Scientist: A histidine in one strand of the target, a 2'-5' RNA ligase family protein from Nonomuraea, faces a loop of an 86-residue minibinder.

The target sequence is MSQTALVVLVPEADAVAGEVRARYDRPGIPAHVTIMYPFLPGIPAADLAALFTPFAAFDATFPTFARRPGLLYLAPASPSPFEALTAAVTRRWPTAIPYGGRYPDPVPHLTIAQDQPDDTFTRIEESLGPRLPIESSVTEITRVTFAAGTWHPDGTFPLNH

The starting binder is MSLRDLDDDEMDEFLKALAKNPGILPKLAEMLAHMEMSEEELEEIFKDPKSMDPERREIIARSIRRIADEYEEELGEFVKEFLKKR

Colleague: That is the target's His32. Every structure and outcome here is computed, with nothing measured in an assay.

Scientist: Up, down, or flat: predicted binding after the binder change Arg66→Glu?

Colleague: Far down. In helix 4, Arg66 forms a salt bridge with target Asp115 and rests against target Pro69 and Gly70. The candidate has no reliable pose, but glutamate probably turns that attraction into repulsion.

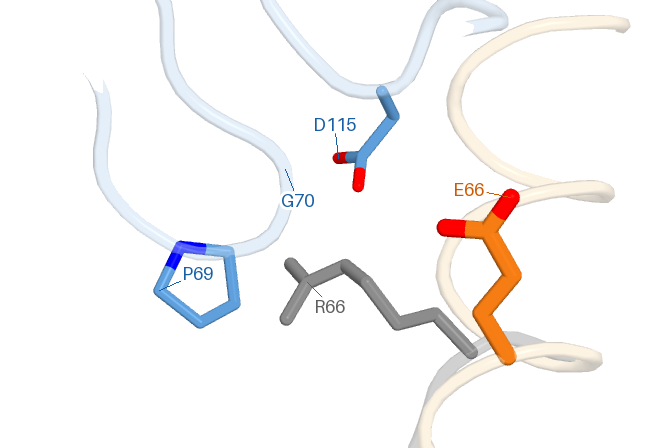
Arg66→Glu is overlaid on the earlier pose, with the old side chain gray, the new one orange, and target Pro69, Gly70 and Asp115 blue. Each close-up shows one of several predicted models, with close polar atoms joined by dashes; the text counts only contacts that most of the models share.

Scientist: Does Glu36→Ala + Glu55→Thr do anything to binding?

Colleague: Yes, it greatly weakens predicted binding and leaves the placement uncertain. The binder's loop residue Glu36 hydrogen-bonds to target His32, Thr34 and Tyr99, while Glu55 in helix 4 pairs with target Arg23. Losing either carboxylate could be responsible.

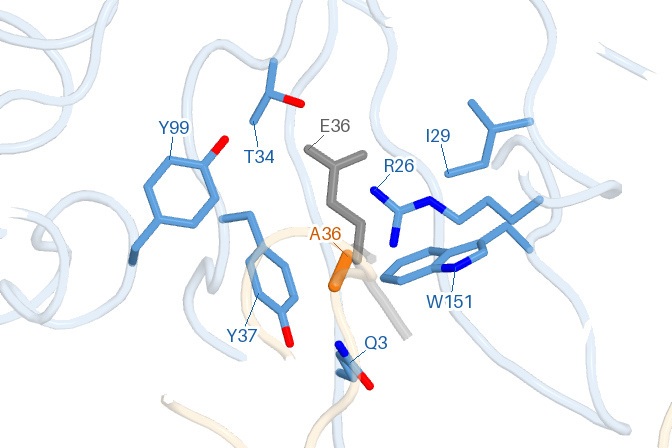
Glu36→Ala is shown with target Thr34, Tyr37 and Tyr99.

Scientist: Is Met35→Trp + Glu40→Lys predicted to strengthen or weaken binding?

Colleague: To weaken it sharply, with no dependable pose. Met35 in helix 2 has a backbone hydrogen bond with target Arg26, and Glu40 in helix 3 lies against target Phe146. The added bulk or the reversed charge may be at fault.

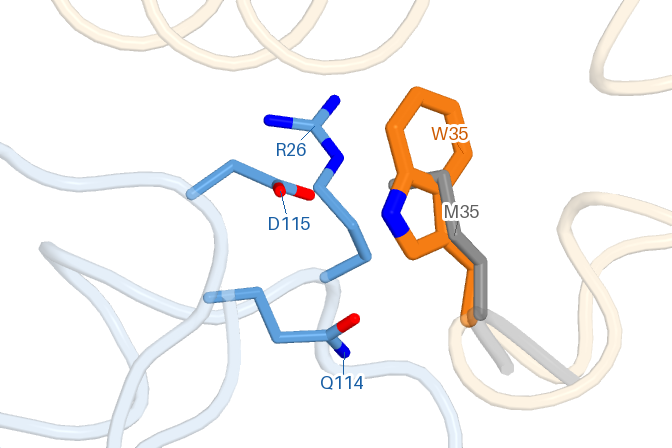
Met35→Trp is shown with target Arg26, Gln114 and Asp115.

Scientist: Does Ala33→Pro + Glu36→Tyr make the association less stable?

Colleague: Yes, much less stable in the prediction, which cannot place the binder confidently. Ala33 in helix 2 touches target Tyr99. Proline could distort that helix, while tyrosine could disrupt the hydrogen bonds of binder Glu36.

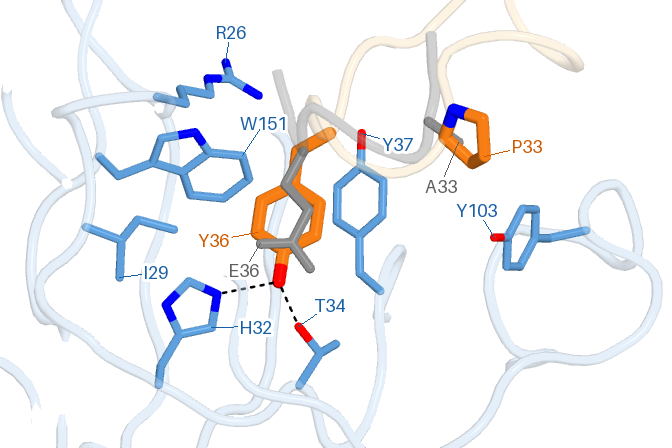
Ala33→Pro + Glu36→Tyr is shown with target His32, Thr34, Tyr37 and Tyr103.

Scientist: Up, down, or flat after Met31→Trp?

Colleague: Predicted binding goes down. Met31 in helix 2 leans on target Arg102, whereas tryptophan finds no steady partner. Hydrogen bonds from binder Glu36 and Glu41 to target Tyr99 and Trp151 also disappear, despite some new packing elsewhere. A flexible chain may fit here better than a rigid ring.

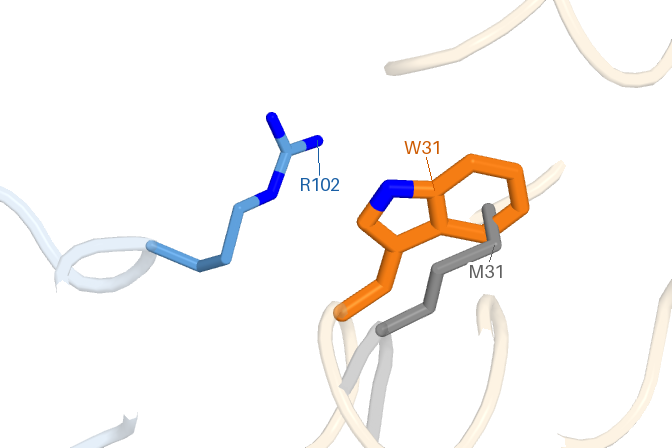
Met31→Trp is shown with target Arg102.

Scientist: Does Glu36→Tyr alone do anything?

Colleague: Yes, it severely weakens modelled binding, and no convincing pose remains. That isolates binder position 36. Glutamate fits against target Tyr37 and Tyr99 while accepting hydrogen bonds, an arrangement that a bulky, neutral ring probably cannot reproduce.

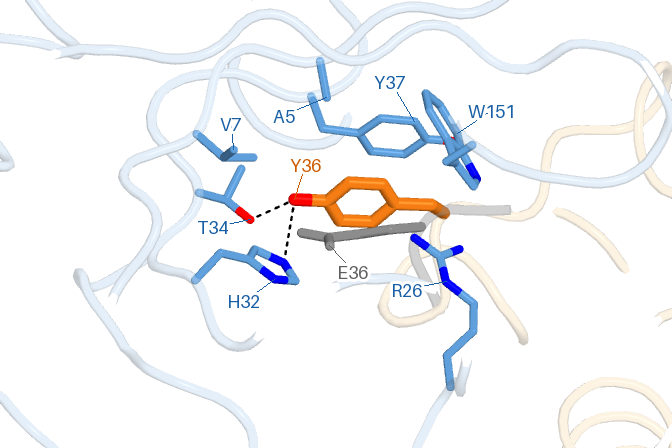
Glu36→Tyr is shown with target His32, Thr34 and Tyr37.

Scientist: Should Arg56→Gln strengthen or weaken binding?

Colleague: It is predicted to strengthen it, so this candidate replaces the starting design as the current lead. Arg56 in helix 4 holds a positive charge near target Arg26. Neutral glutamine only grazes that residue, suggesting that the gain comes from relieving repulsion.

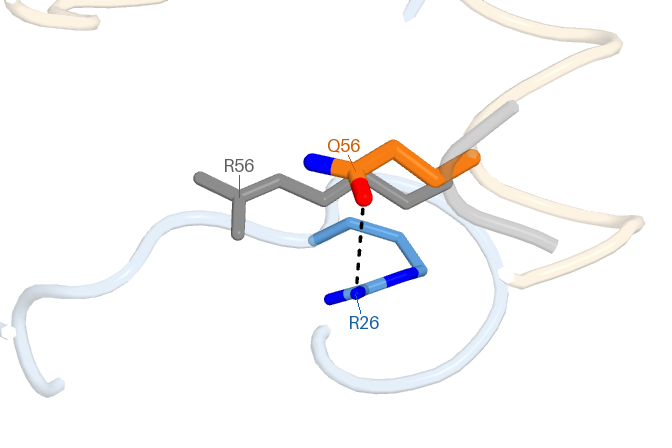
Arg56→Gln is shown with target Arg26.

Scientist: Does adding Ser38→Gln make the association less stable?

Colleague: Yes, computed stability falls. Both residues at this binder loop position contact target Gln3 and Phe146, but binder Glu36 loses its packing against target Tyr99. The longer side chain may nudge the loop.

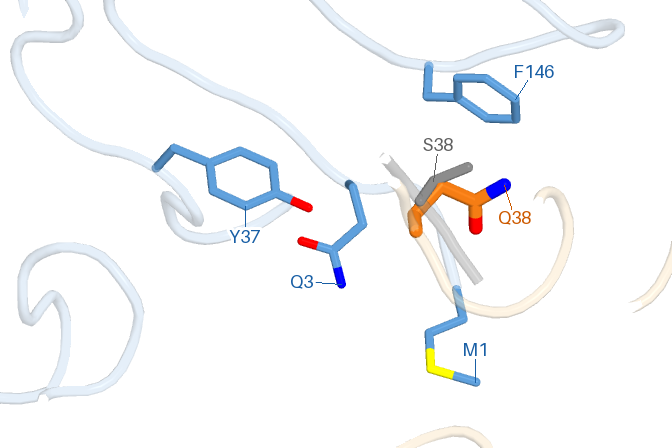
Ser38→Gln is shown with target Gln3, Tyr37 and Phe146.

Scientist: Is binding up, down, or flat with His34→Phe?

Colleague: Far down, by prediction. His34 in helix 2 touches and hydrogen-bonds to target Tyr103. Phenylalanine loses that bond, though it contacts target Leu71, Tyr99, Tyr103 and His109, and hydrogen bonds appear elsewhere. This spot seems to need a polar group more than extra packing.

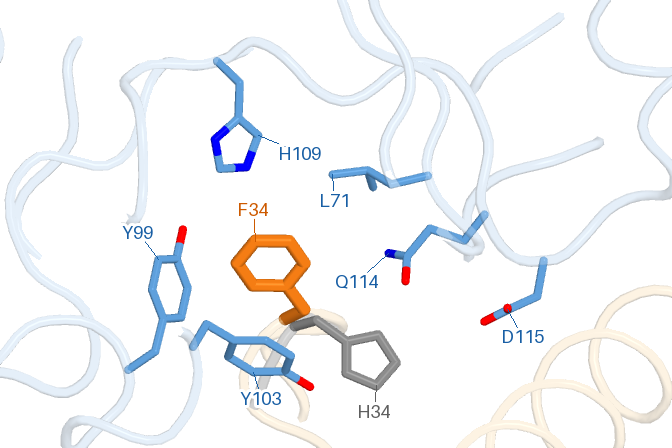
His34→Phe is shown with target Leu71, Tyr99, Tyr103 and His109.

Scientist: Does Glu30→Tyr + His34→Gln affect binding at all?

Colleague: Yes, it strengthens predicted binding, and both changes join the current lead. In helix 2, Tyr30 settles against target Arg102, which glutamate only brushes. Gln34 contacts target Leu71 and Tyr103, with a backbone hydrogen bond to the latter. Target Arg102 also gains binder Ala33 as a neighbour, but loses binder Met31 and its salt bridge with binder Glu74. Neither change can take the credit alone.

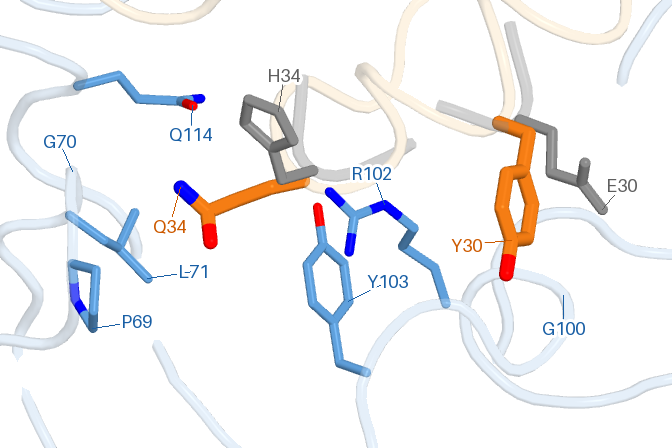
Glu30→Tyr + His34→Gln is shown with target Leu71, Arg102 and Tyr103.

Scientist: Is Ile59→Thr + Arg62→Tyr expected to strengthen or weaken binding?

Colleague: The prediction is much weaker binding, without a settled pose. In helix 4, Ile59 starts out against target Tyr24, Asp25 and Gln114, and Arg62 against target Asp115 and Pro117. Losing hydrophobic surface, or a positive charge beside the aspartate, could explain it.

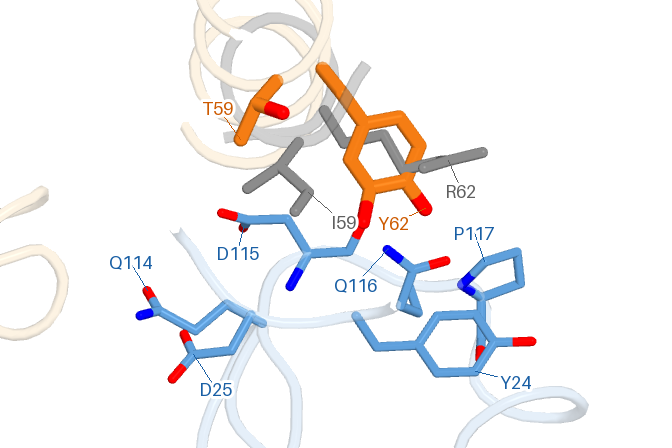
Ile59→Thr + Arg62→Tyr is shown with target Tyr24, Asp25, Gln114 and Asp115.

Scientist: Does Tyr30→Met + Ile59→Lys destabilize the association?

Colleague: Yes, predicted stability drops steeply and the docking becomes uncertain. Methionine removes the ring lying on target Arg102, and lysine puts a charge where isoleucine supplies nonpolar packing. Either might matter.

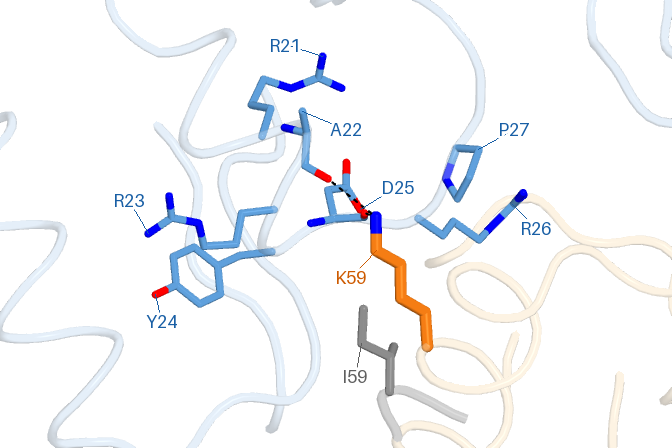
Ile59→Lys is shown with target Tyr24, Asp25 and Arg26.

Scientist: Up, down, or flat for Glu36→Thr + Glu41→Asp?

Colleague: Computed binding is far down, with no trustworthy placement. Binder Glu36 reaches target His32 and Thr34. Glu41 in helix 3 forms a salt bridge with target Arg26 and a hydrogen bond with target Trp151. Both replacements are shorter and may fail to reach.

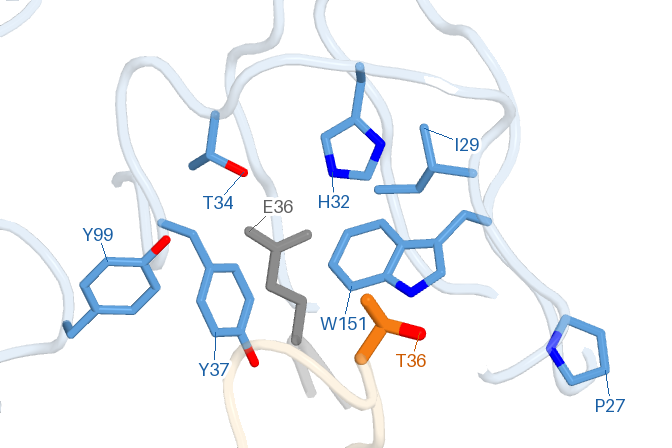
Glu36→Thr is shown with target His32, Thr34 and Tyr99.

Scientist: Does Glu36→Ile + Arg66→Ile make any difference?

Colleague: Yes, modelled binding is far weaker and the pose unresolved. Isoleucine's side chain can supply neither the hydrogen bonds to target His32 and Thr34 nor the salt bridge to target Asp115, which plausibly accounts for the loss.

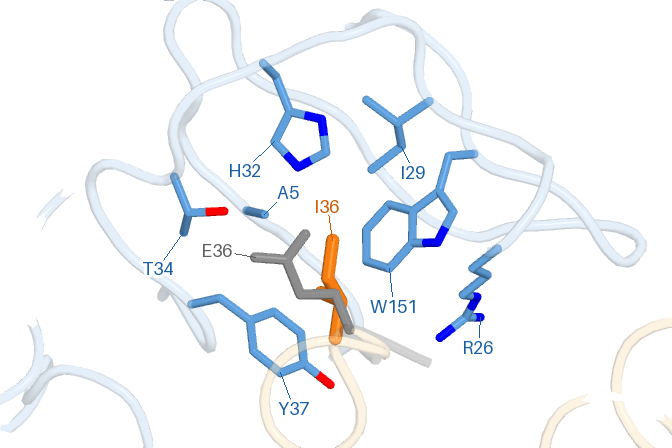
Glu36→Ile is shown with target His32, Thr34 and Tyr37.

Scientist: Is Ile67→Gln predicted to strengthen or weaken binding?

Colleague: To strengthen it, and the change enters the current lead. Ile67 in helix 4 scarcely meets target Arg102, whereas glutamine hydrogen-bonds to it, a likely source of the gain. Binder Met31 returns to that arginine as binder Ala33 leaves, and binder Gln34 gains hydrogen bonds with target His109 and Gln114. Binder Glu36 lets go of target Tyr99, so that contact appears dispensable.

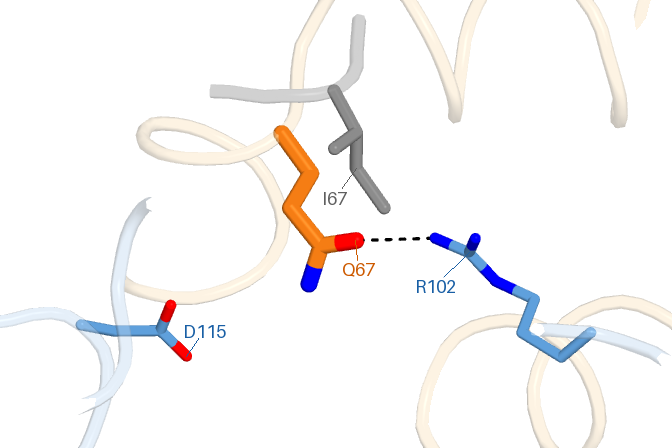
Ile67→Gln is shown with target Arg102 and Asp115.

Scientist: Does Arg62→Trp make the association less stable?

Colleague: Yes, far less stable by prediction, with no clear pose. Arg62 in helix 4 lies against target Asp115, and a large neutral ring probably suits that acidic neighbour poorly.

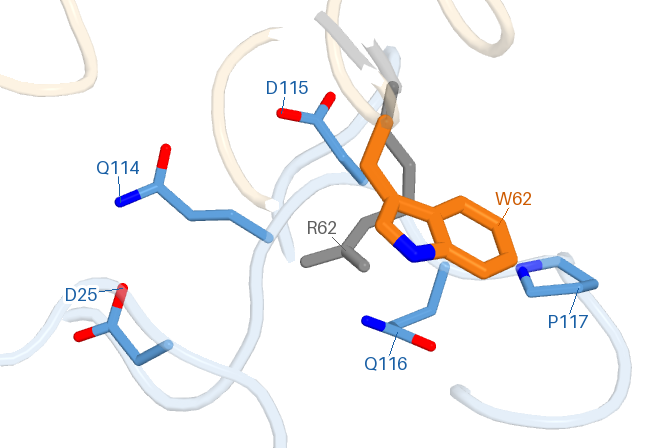
Arg62→Trp is shown with target Gln114, Asp115 and Pro117.

Scientist: Which design comes out best overall?

Colleague: The one carrying Glu30→Tyr + His34→Gln + Arg56→Gln + Ile67→Gln, with a confidently modelled interface and far better predicted binding than the start.

Its sequence is MSLRDLDDDEMDEFLKALAKNPGILPKLAYMLAQMEMSEEELEEIFKDPKSMDPEQREIIARSIRRQADEYEEELGEFVKEFLKKR

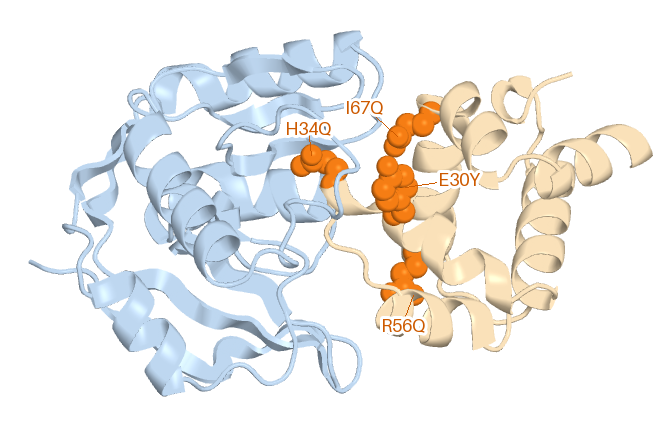
The final complex has the target pale blue, the binder pale orange, and the changed side chains as orange spheres.

Scientist: What does this target want from a binder?

Colleague: The predictions favor glutamate at binder position 36, reaching target His32 and Thr34, and arginines at binder positions 62 and 66 beside target Asp115. Around target Arg102, they favor the binder's flexible Met31 and hydrogen-bonding Gln67. The binder's aromatic Tyr30 and polar Gln34 are supported as a pair. Binder position 56 does better neutral than positive near target Arg26, and position 38 does better small.

Binder Glu41 and Ile59 seem worth keeping, though that evidence comes only from combined changes. The predictions disfavor a negative charge at binder position 66, phenylalanine at 34, and bulky rings at 31, 36 or 62.